# Reading an antibody's interface with a BMC domain-containing protein

The target is a BMC domain-containing protein from unclassified Caudoviricetes.

Target sequence: MMGRMQVKDVESTKRVLSMADDQSKLILTEALGSGVAVIEVAGSSYSAYASIVLDKESAVILGERLIEFGSQP

Starting antibody Fv, with heavy (HC) and light (LC) chains each numbered sequentially: VH: EVQLVESGGGVVQPGRSLRLSCAASEFDFMYYAMHWVRQAPGKGLEWVALITLMGGIIYYADSVKGRFTISRDNSKNTLYLQMNSLRAEDTAVYYCARERYYYGSGSHSLGVWGQGTTVTVSS VL: EIVMTQSPAFMSATPGDKVNISCKASQDVSSFLNWYQQKPGEAAIFIIQEASKLQPGISPRFSGSGYGTDFTLTINNIESEDAAYYFCLQTHDTPFTFGGGTKVEIK

Here is the predicted structure of the unmutated complex.
Amino acid sequence: MMGRMQVKDVESTKRVLSMADDQSKLILTEALGSGVAVIEVAGSSYSAYASIVLDKESAVILGERLIEFGSQP
Amino acid sequence: EVQLVESGGGVVQPGRSLRLSCAASEFDFMYYAMHWVRQAPGKGLEWVALITLMGGIIYYADSVKGRFTISRDNSKNTLYLQMNSLRAEDTAVYYCARERYYYGSGSHSLGVWGQGTTVTVSS
Amino acid sequence: EIVMTQSPAFMSATPGDKVNISCKASQDVSSFLNWYQQKPGEAAIFIIQEASKLQPGISPRFSGSGYGTDFTLTINNIESEDAAYYFCLQTHDTPFTFGGGTKVEIK
Repeated sequence: MMGRMQVKDVESTKRVLSMADDQSKLILTEALGSGVAVIEVAGSSYSAYASIVLDKESAVILGERLIEFGSQP
Repeated sequence: EVQLVESGGGVVQPGRSLRLSCAASEFDFMYYAMHWVRQAPGKGLEWVALITLMGGIIYYADSVKGRFTISRDNSKNTLYLQMNSLRAEDTAVYYCARERYYYGSGSHSLGVWGQGTTVTVSS
Repeated sequence: EIVMTQSPAFMSATPGDKVNISCKASQDVSSFLNWYQQKPGEAAIFIIQEASKLQPGISPRFSGSGYGTDFTLTINNIESEDAAYYFCLQTHDTPFTFGGGTKVEIK
């Protein structure tokens, strides 16, 4: 089962994107105006939970690399 | 010094609502998952709920699911617990607790606790 | 839900004793087992992380061991200030669950 991106504006101050497969969930949360975004990954149990905080520069770098990958034939 | 100060407890009748607050200070609140834990009079501790950094992941104990809502306002460094449809078994001291730093080593843990706020549900 | 069974529920010790407190999980929790100390009217104090990792500022008389389902908190050379309730907590999965606690008194 492939993961599917969902974009959901929960409040005017943040935006949530989520994707899940059978084993894991990935969530990108943007606090609008905060200057950071948070990527969270949860596995089958909370002991596998991890997160990373991205500043805008790191988010651009990651985003450009993901677009480049996804645009390949 | 890192501090967590709970407030909003009180005496209420069954079926009523209360909202608890936990004011955080002296640390960068956004970078920590936060928890509520409760302790009924003369009983052991019971984990209630957690909320991650930006609220992206939330979990509840089965005993409170559907009735309680955990939330946080990172601009105010405050954790909340909205408690609806209160029952006698919800009577407890409620603690907020800070989990380890978001990329810290080791297992998830509740490293810093507040002093608690008391909720009494009785007729 | 992972049930944590703690024993004994109560013990009385003499200063200088070595004290062991047991915590058993109903399922494998790997090393995701923590220990806390709580004195009456106070918030719990974090003493052991991940079965055996002593927290900064906690006396080296405290130690922890175990893996999977069987865990032990050991207090060497127990002192009067160690009189408290001790709780284990598994953080392998939600709901996080505590042991029932062990009350330690010093004669």

Every complex described here is a model, and every binding outcome is a prediction drawn from such models rather than a measurement.

## HC CDR-H2 and its neighbors

The first variant combines HC T52K/M54L with LC F96Y. In the starting design, our parent for now, HC T52 hydrogen-bonds to target E40 and rests on target Y49. HC M54 covers target T29, A31 and V38, with a backbone hydrogen bond to target K14, while LC F96 lies against target Y46. The combination is predicted to be very harmful. No reliable pose emerges, and the three mutations cannot be judged separately.

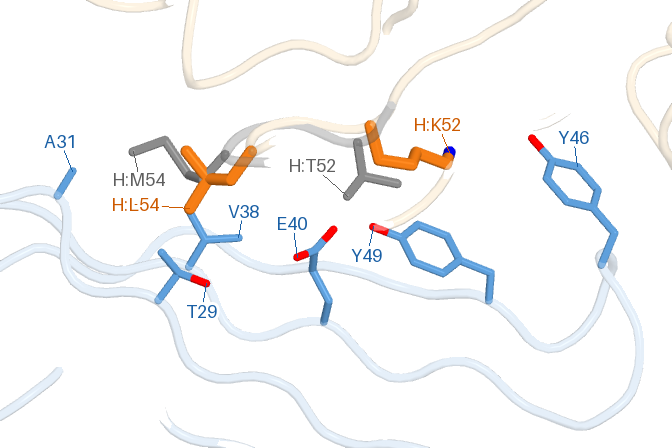
HC M54L and T52K near target T29, A31, V38, E40, Y46 and Y49, with old side chains gray, new ones orange and target residues blue. Only one of the repeated predictions is pictured each time, with dashes for its possible hydrogen bonds; a bond that most other predictions lack is treated as absent in the text.

HC T52I changes only the threonine that touches target E40 and Y49. This is predicted to be very harmful, and the model cannot settle on a binding mode. Isoleucine keeps threonine's branched shape but is larger and has no hydroxyl, so it may both crowd the site and deprive the target carboxylate of a partner.

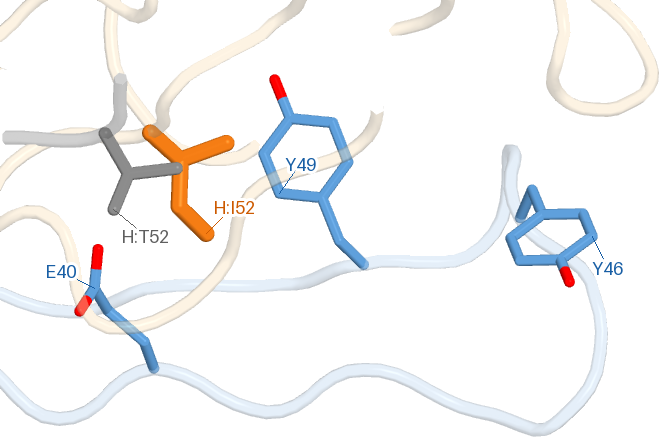
HC T52I with target E40, Y46 and Y49.

## Around target Y46

Next comes HC A33P/L50M/Y59F. HC A33 in CDR-H1 only grazes target Y46, whereas HC L50 and Y59 in CDR-H2 sit against it. The set is predicted to be harmless, with no real gain, so the parent stays. HC M50 keeps the contact and HC P33 brushes target Y46 and Y49. HC F59 loses steady contact, and LC H92 loses a backbone hydrogen bond to target S47. Methionine seems a tolerable substitute for leucine, though opposing effects could be cancelling.

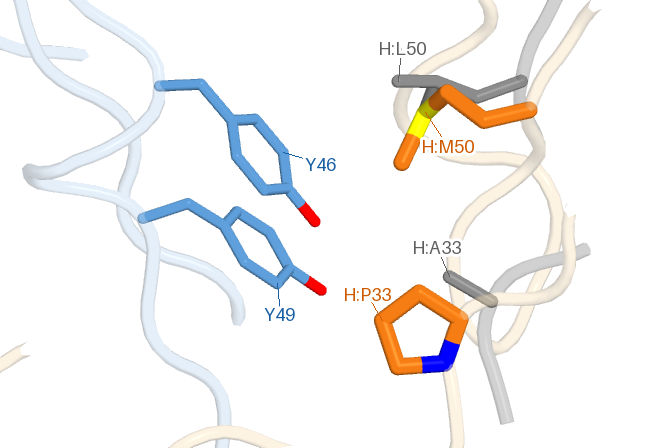
HC L50M and A33P beside target Y46 and Y49.

HC E99W is paired with LC F32Y/T91Q. HC E99, in CDR-H3, both touches and hydrogen-bonds to target Y46; LC F32 leans on target S47, which LC T91 just reaches. The prediction is that this variant is very harmful, and it yields no dependable pose. Trading a hydrogen-bond acceptor for a bulky indole could be responsible, but so could either LC mutation.

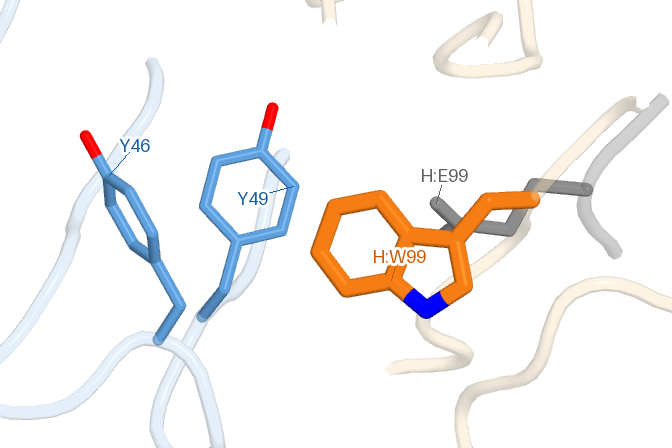
HC E99W with target Y46 and Y49.

LC T94Y enlarges a CDR-L3 residue that nestles against target Y46. It is predicted to be harmful. The new tyrosine contacts target S47 instead, while HC L50 and E99 switch from target Y46 to Y49. The ring probably does not fit where threonine did, forcing the surrounding contacts into a less favorable arrangement.

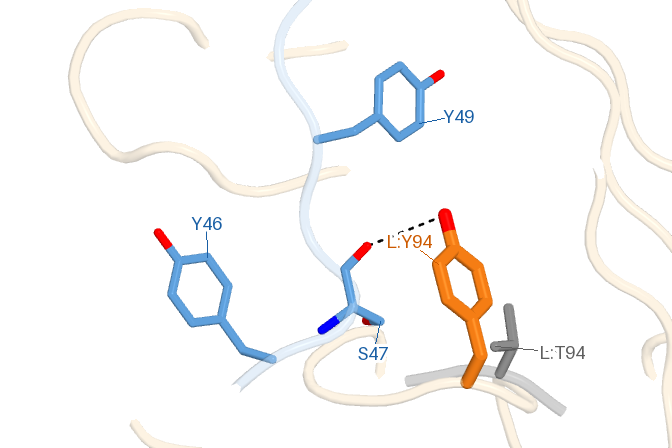
LC T94Y among target Y46, S47 and Y49.

## The target's strands

HC L53H replaces a CDR-H2 leucine that lies on target V38, a strand residue. The swap is predicted to be harmful. Yet histidine retains that contact and adds hydrogen bonds to target Y49 and S51, and HC Y101 now meets target A50. The contacts alone do not explain the result. Perhaps the new bonds fail to repay the cost of stripping water from a polar ring next to a valine.

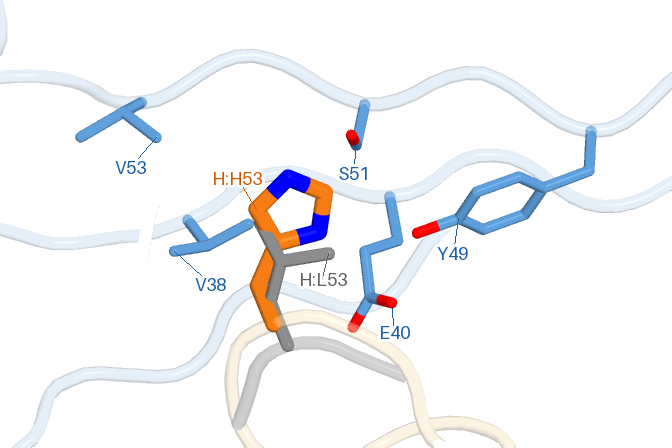
HC L53H near target V38, E40, Y49, S51 and V53.

## CDR-L3 and CDR-H2 at target Y46

LC T94S removes just a methyl group from the threonine touching target Y46. The change is predicted to be very harmful, leaving the pose unresolved. Serine keeps the hydroxyl, so that group is evidently not enough. Since tyrosine also fares poorly here, the position seems to need threonine's particular size and branching.

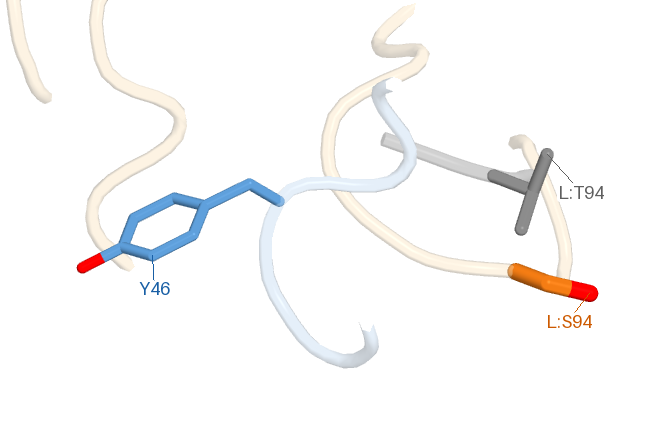
LC T94S beside target Y46.

HC L50Y puts an aromatic ring in place of the leucine against target Y46. This too is predicted to be very harmful, with no trustworthy pose to inspect. Methionine was tolerated here in a combined variant, which suggests room for a flexible nonpolar chain but not for a broad, rigid ring.

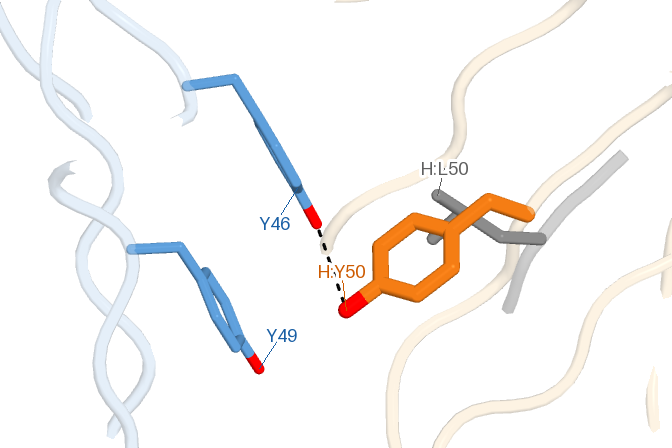
HC L50Y with target Y46 and Y49.

## The rim of the interface

In HC M30L/S109A, the CDR-H1 methionine starts out against target V36, while the CDR-H3 serine has no lasting contact with the target. The pair is predicted to be helpful and becomes the parent. HC L30 only skims target V36 and V38, HC A109 stays clear of the target, and HC Y101 gains contact with target A50. These modest shifts offer no clear explanation. The loops may sit better, but neither mutation can take the credit alone.

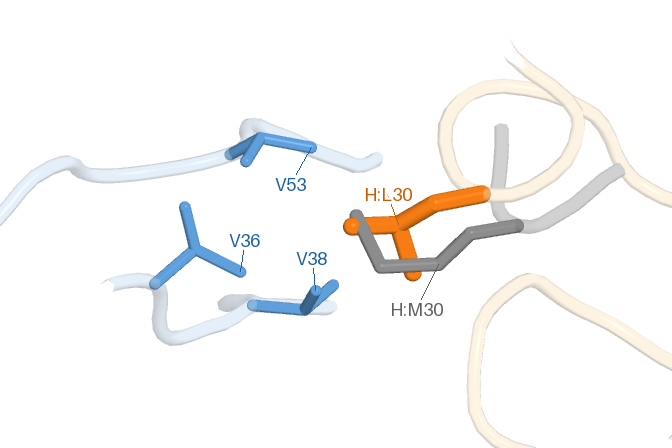
HC M30L near target V36, V38 and V53.

HC G56E adds a side chain to a CDR-H2 position that has only glancing contact with target I27 and E40. The mutation is predicted to be helpful and is carried forward. Glutamate forms a salt bridge with target K14 and lies across target V16 and I27. It probably suits this spot because its nonpolar stem can cover the hydrophobic residues while its charged tip reaches the lysine.

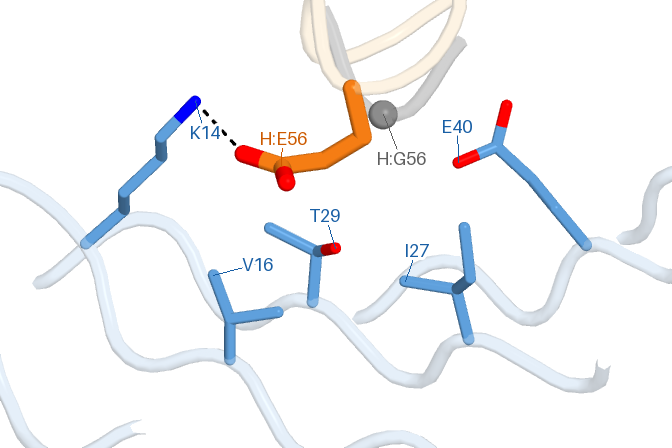
HC G56E with target K14, V16, I27, T29 and E40.

The next variant joins HC Y31G with LC D93N. HC Y31 rests on target V53; LC D93 touches target S45 and hydrogen-bonds to the backbone of target Y46. Together they are predicted to be harmless but no improvement, and neither is kept. LC N93 preserves both interactions, suggesting that the charge is dispensable. HC G31 hardly reaches target V53, but HC L30 now contacts it and may compensate.

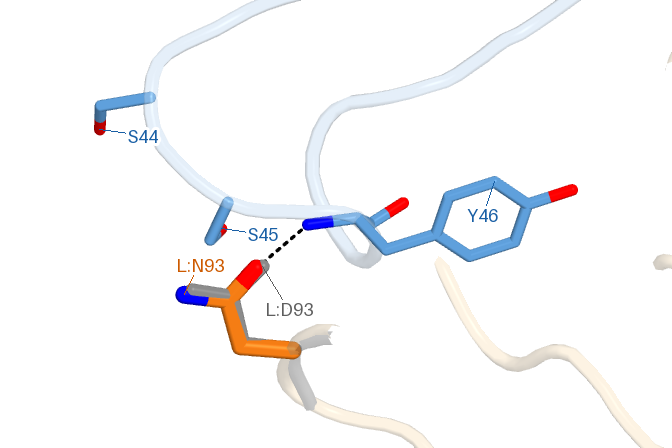
LC D93N beside target S44, S45 and Y46.

## CDR-H3 and target Y49

HC A33P/Y101R/G104D spans two loops. In the parent, HC A33 grazes target Y46, HC Y101 lies against target A50, and HC G104 makes no stable contact. This trio is predicted to be helpful, and all three mutations enter the parent.

HC R101 keeps the contact with target A50 and adds a hydrogen bond to the backbone of target Y49, while HC H108 gains contact with target S47. HC P33 brushes target Y46 and Y49, and HC D104 stays off the target. The new bond is a plausible contributor, though proline or aspartate could also help by shaping the loops.

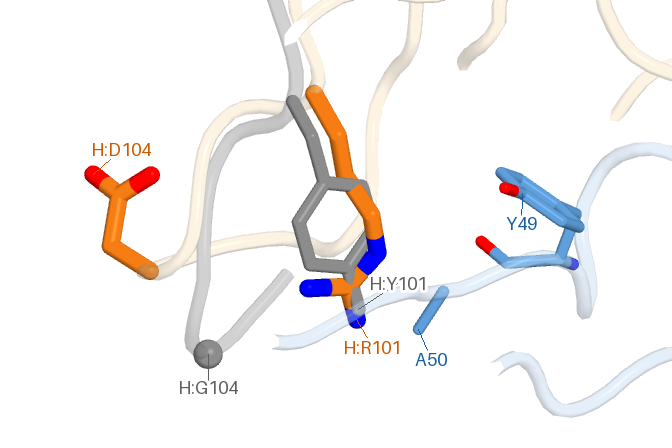
HC Y101R and G104D with target Y49 and A50.

## The threonines near target Y46 and Y49

LC T94N returns to the threonine against target Y46. It is predicted to be very harmful. Asparagine scarcely touches the tyrosine, and nearby LC H92 loses its backbone-to-backbone hydrogen bond with target Y46 and a hydrogen bond to target S47. Together with the serine and tyrosine results, this suggests that threonine's close fit helps seat CDR-L3 on the target.

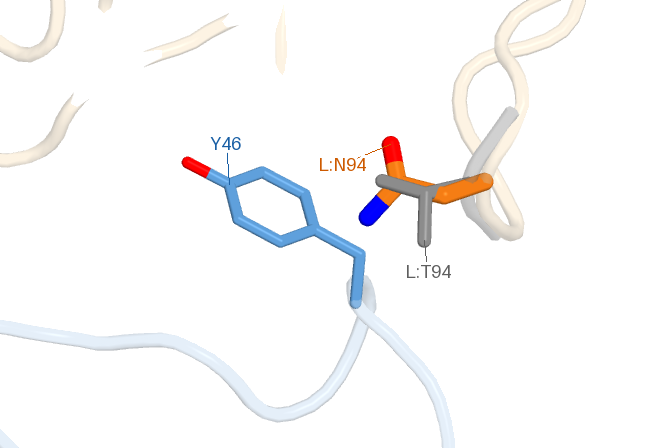
LC T94N next to target Y46.

HC T52N alters the threonine that bonds to target E40 and touches target Y49. The prediction is a harmful change, though less severe than isoleucine was in the earlier parent. Asparagine keeps both interactions, but HC Y59 loses contact with target Y46. Hydrogen bonding therefore seems to be only part of the requirement, with threonine's compact shape probably mattering too.

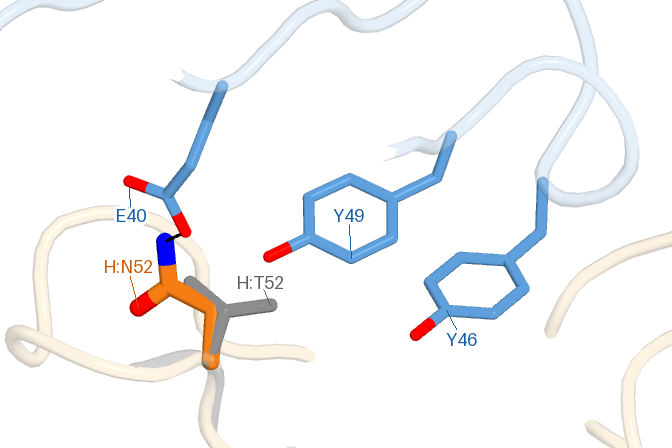
HC T52N with target E40, Y46 and Y49.

## Where CDR-H2 and CDR-H3 meet the target

HC L50R/R101W changes both the leucine on target Y46 and the arginine that touches target A50 and bonds to the backbone of target Y49. The pair is predicted to be very harmful. Both new residues retain those contacts, but HC E99 and H108 no longer pack against target Y46, and HC H108 loses its hydrogen bond to the backbone of target Y49. A long, charged residue at HC 50 may disrupt the pocket, although the tryptophan could share the blame.

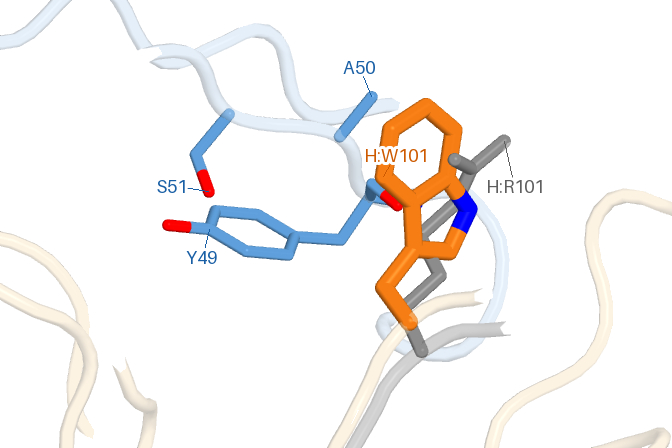
HC R101W near target Y49, A50 and S51.

HC I57P/R101S replaces that same arginine along with a CDR-H2 isoleucine lying against target I27 and Y49. This variant is predicted to be very harmful as well. Neither new residue holds a steady contact. Although LC H92 gains packing against target S47, HC E56 loses its salt bridge to target K14 and its contacts with target V16 and I27. Proline may distort CDR-H2 and displace the glutamate, but its effect cannot be separated from the loss of arginine.

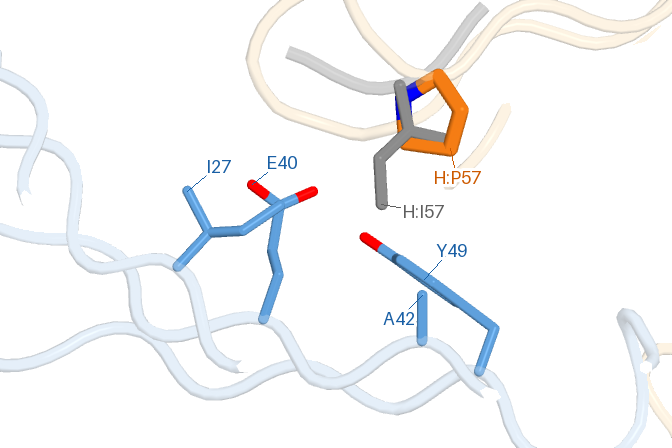
HC I57P with target I27, E40, A42 and Y49.

HC E99F comes with LC T91Q. The glutamate touches and hydrogen-bonds to target Y46, while the threonine only skirts target Y46 and S47. The combination is predicted to be harmful. LC Q91 remains marginal, and HC F99 has no consistent contact. HC H108 slips off target Y46 and S47, and HC R101 off target A50, though LC H92 gains packing on target S47. Losing the glutamate's bond is a plausible cause, but both aromatic replacements at HC 99 came with LC T91Q, so the cause stays uncertain.

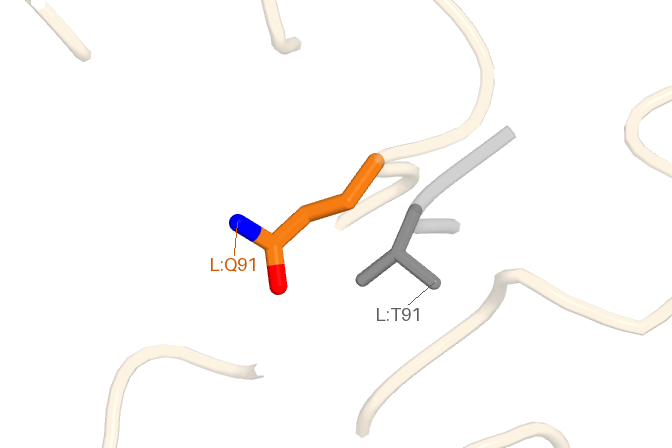
LC T91Q, with no target residue close enough to be drawn.

## What this target wants from a binder

The best design carries HC M30L/A33P/G56E/Y101R/G104D/S109A and an unchanged LC. It is predicted to bind far better than the starting design, with a confidently modeled interface.

Final sequence: VH: EVQLVESGGGVVQPGRSLRLSCAASEFDFLYYPMHWVRQAPGKGLEWVALITLMGEIIYYADSVKGRFTISRDNSKNTLYLQMNSLRAEDTAVYYCARERRYYDSGSHALGVWGQGTTVTVSS VL: EIVMTQSPAFMSATPGDKVNISCKASQDVSSFLNWYQQKPGEAAIFIIQEASKLQPGISPRFSGSGYGTDFTLTINNIESEDAAYYFCLQTHDTPFTFGGGTKVEIK

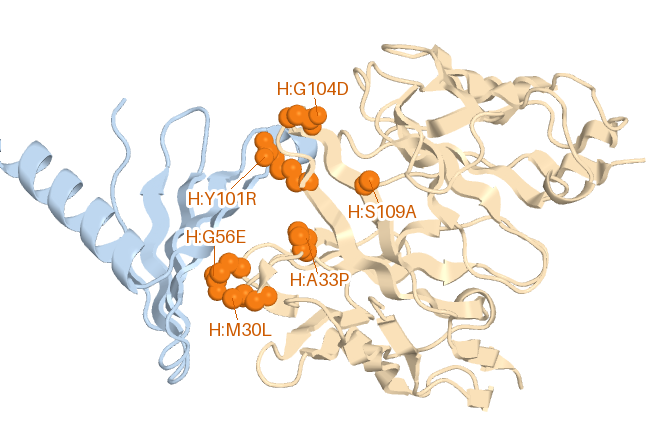
The final complex, with the target pale blue, the binder pale orange and side chains that differ from the start shown as orange spheres.

The predictions favor a snug pocket around target Y46, lined by HC L50, Y59, E99 and H108 and LC T94 and F96. LC 94 needs threonine's shape, and HC 50 appears to suit leucine or methionine. Keeping a hydrogen-bond acceptor at HC 99 looks prudent, as does preserving the bonds from LC H92 and D93 to target Y46 and S47.

On the target's strands, the models favor a compact hydrogen-bonding threonine at HC 52 for target E40, leucine at HC 53 over target V38, and glutamate at HC 56 to pair with target K14. Nonpolar HC M54 and I57 cover the neighboring surface, and HC R101 reaches the backbone of target Y49, though none of these three was tested alone. HC 31 and LC 93 seem more forgiving.

The predictions argue against bulky rings in place of HC L50 or LC T94, against histidine at HC 53, and against even conservative replacements of HC T52 or LC T94. An added hydrogen bond is not enough to recommend a mutation here: the side chain must also fit and leave its neighbors' contacts intact.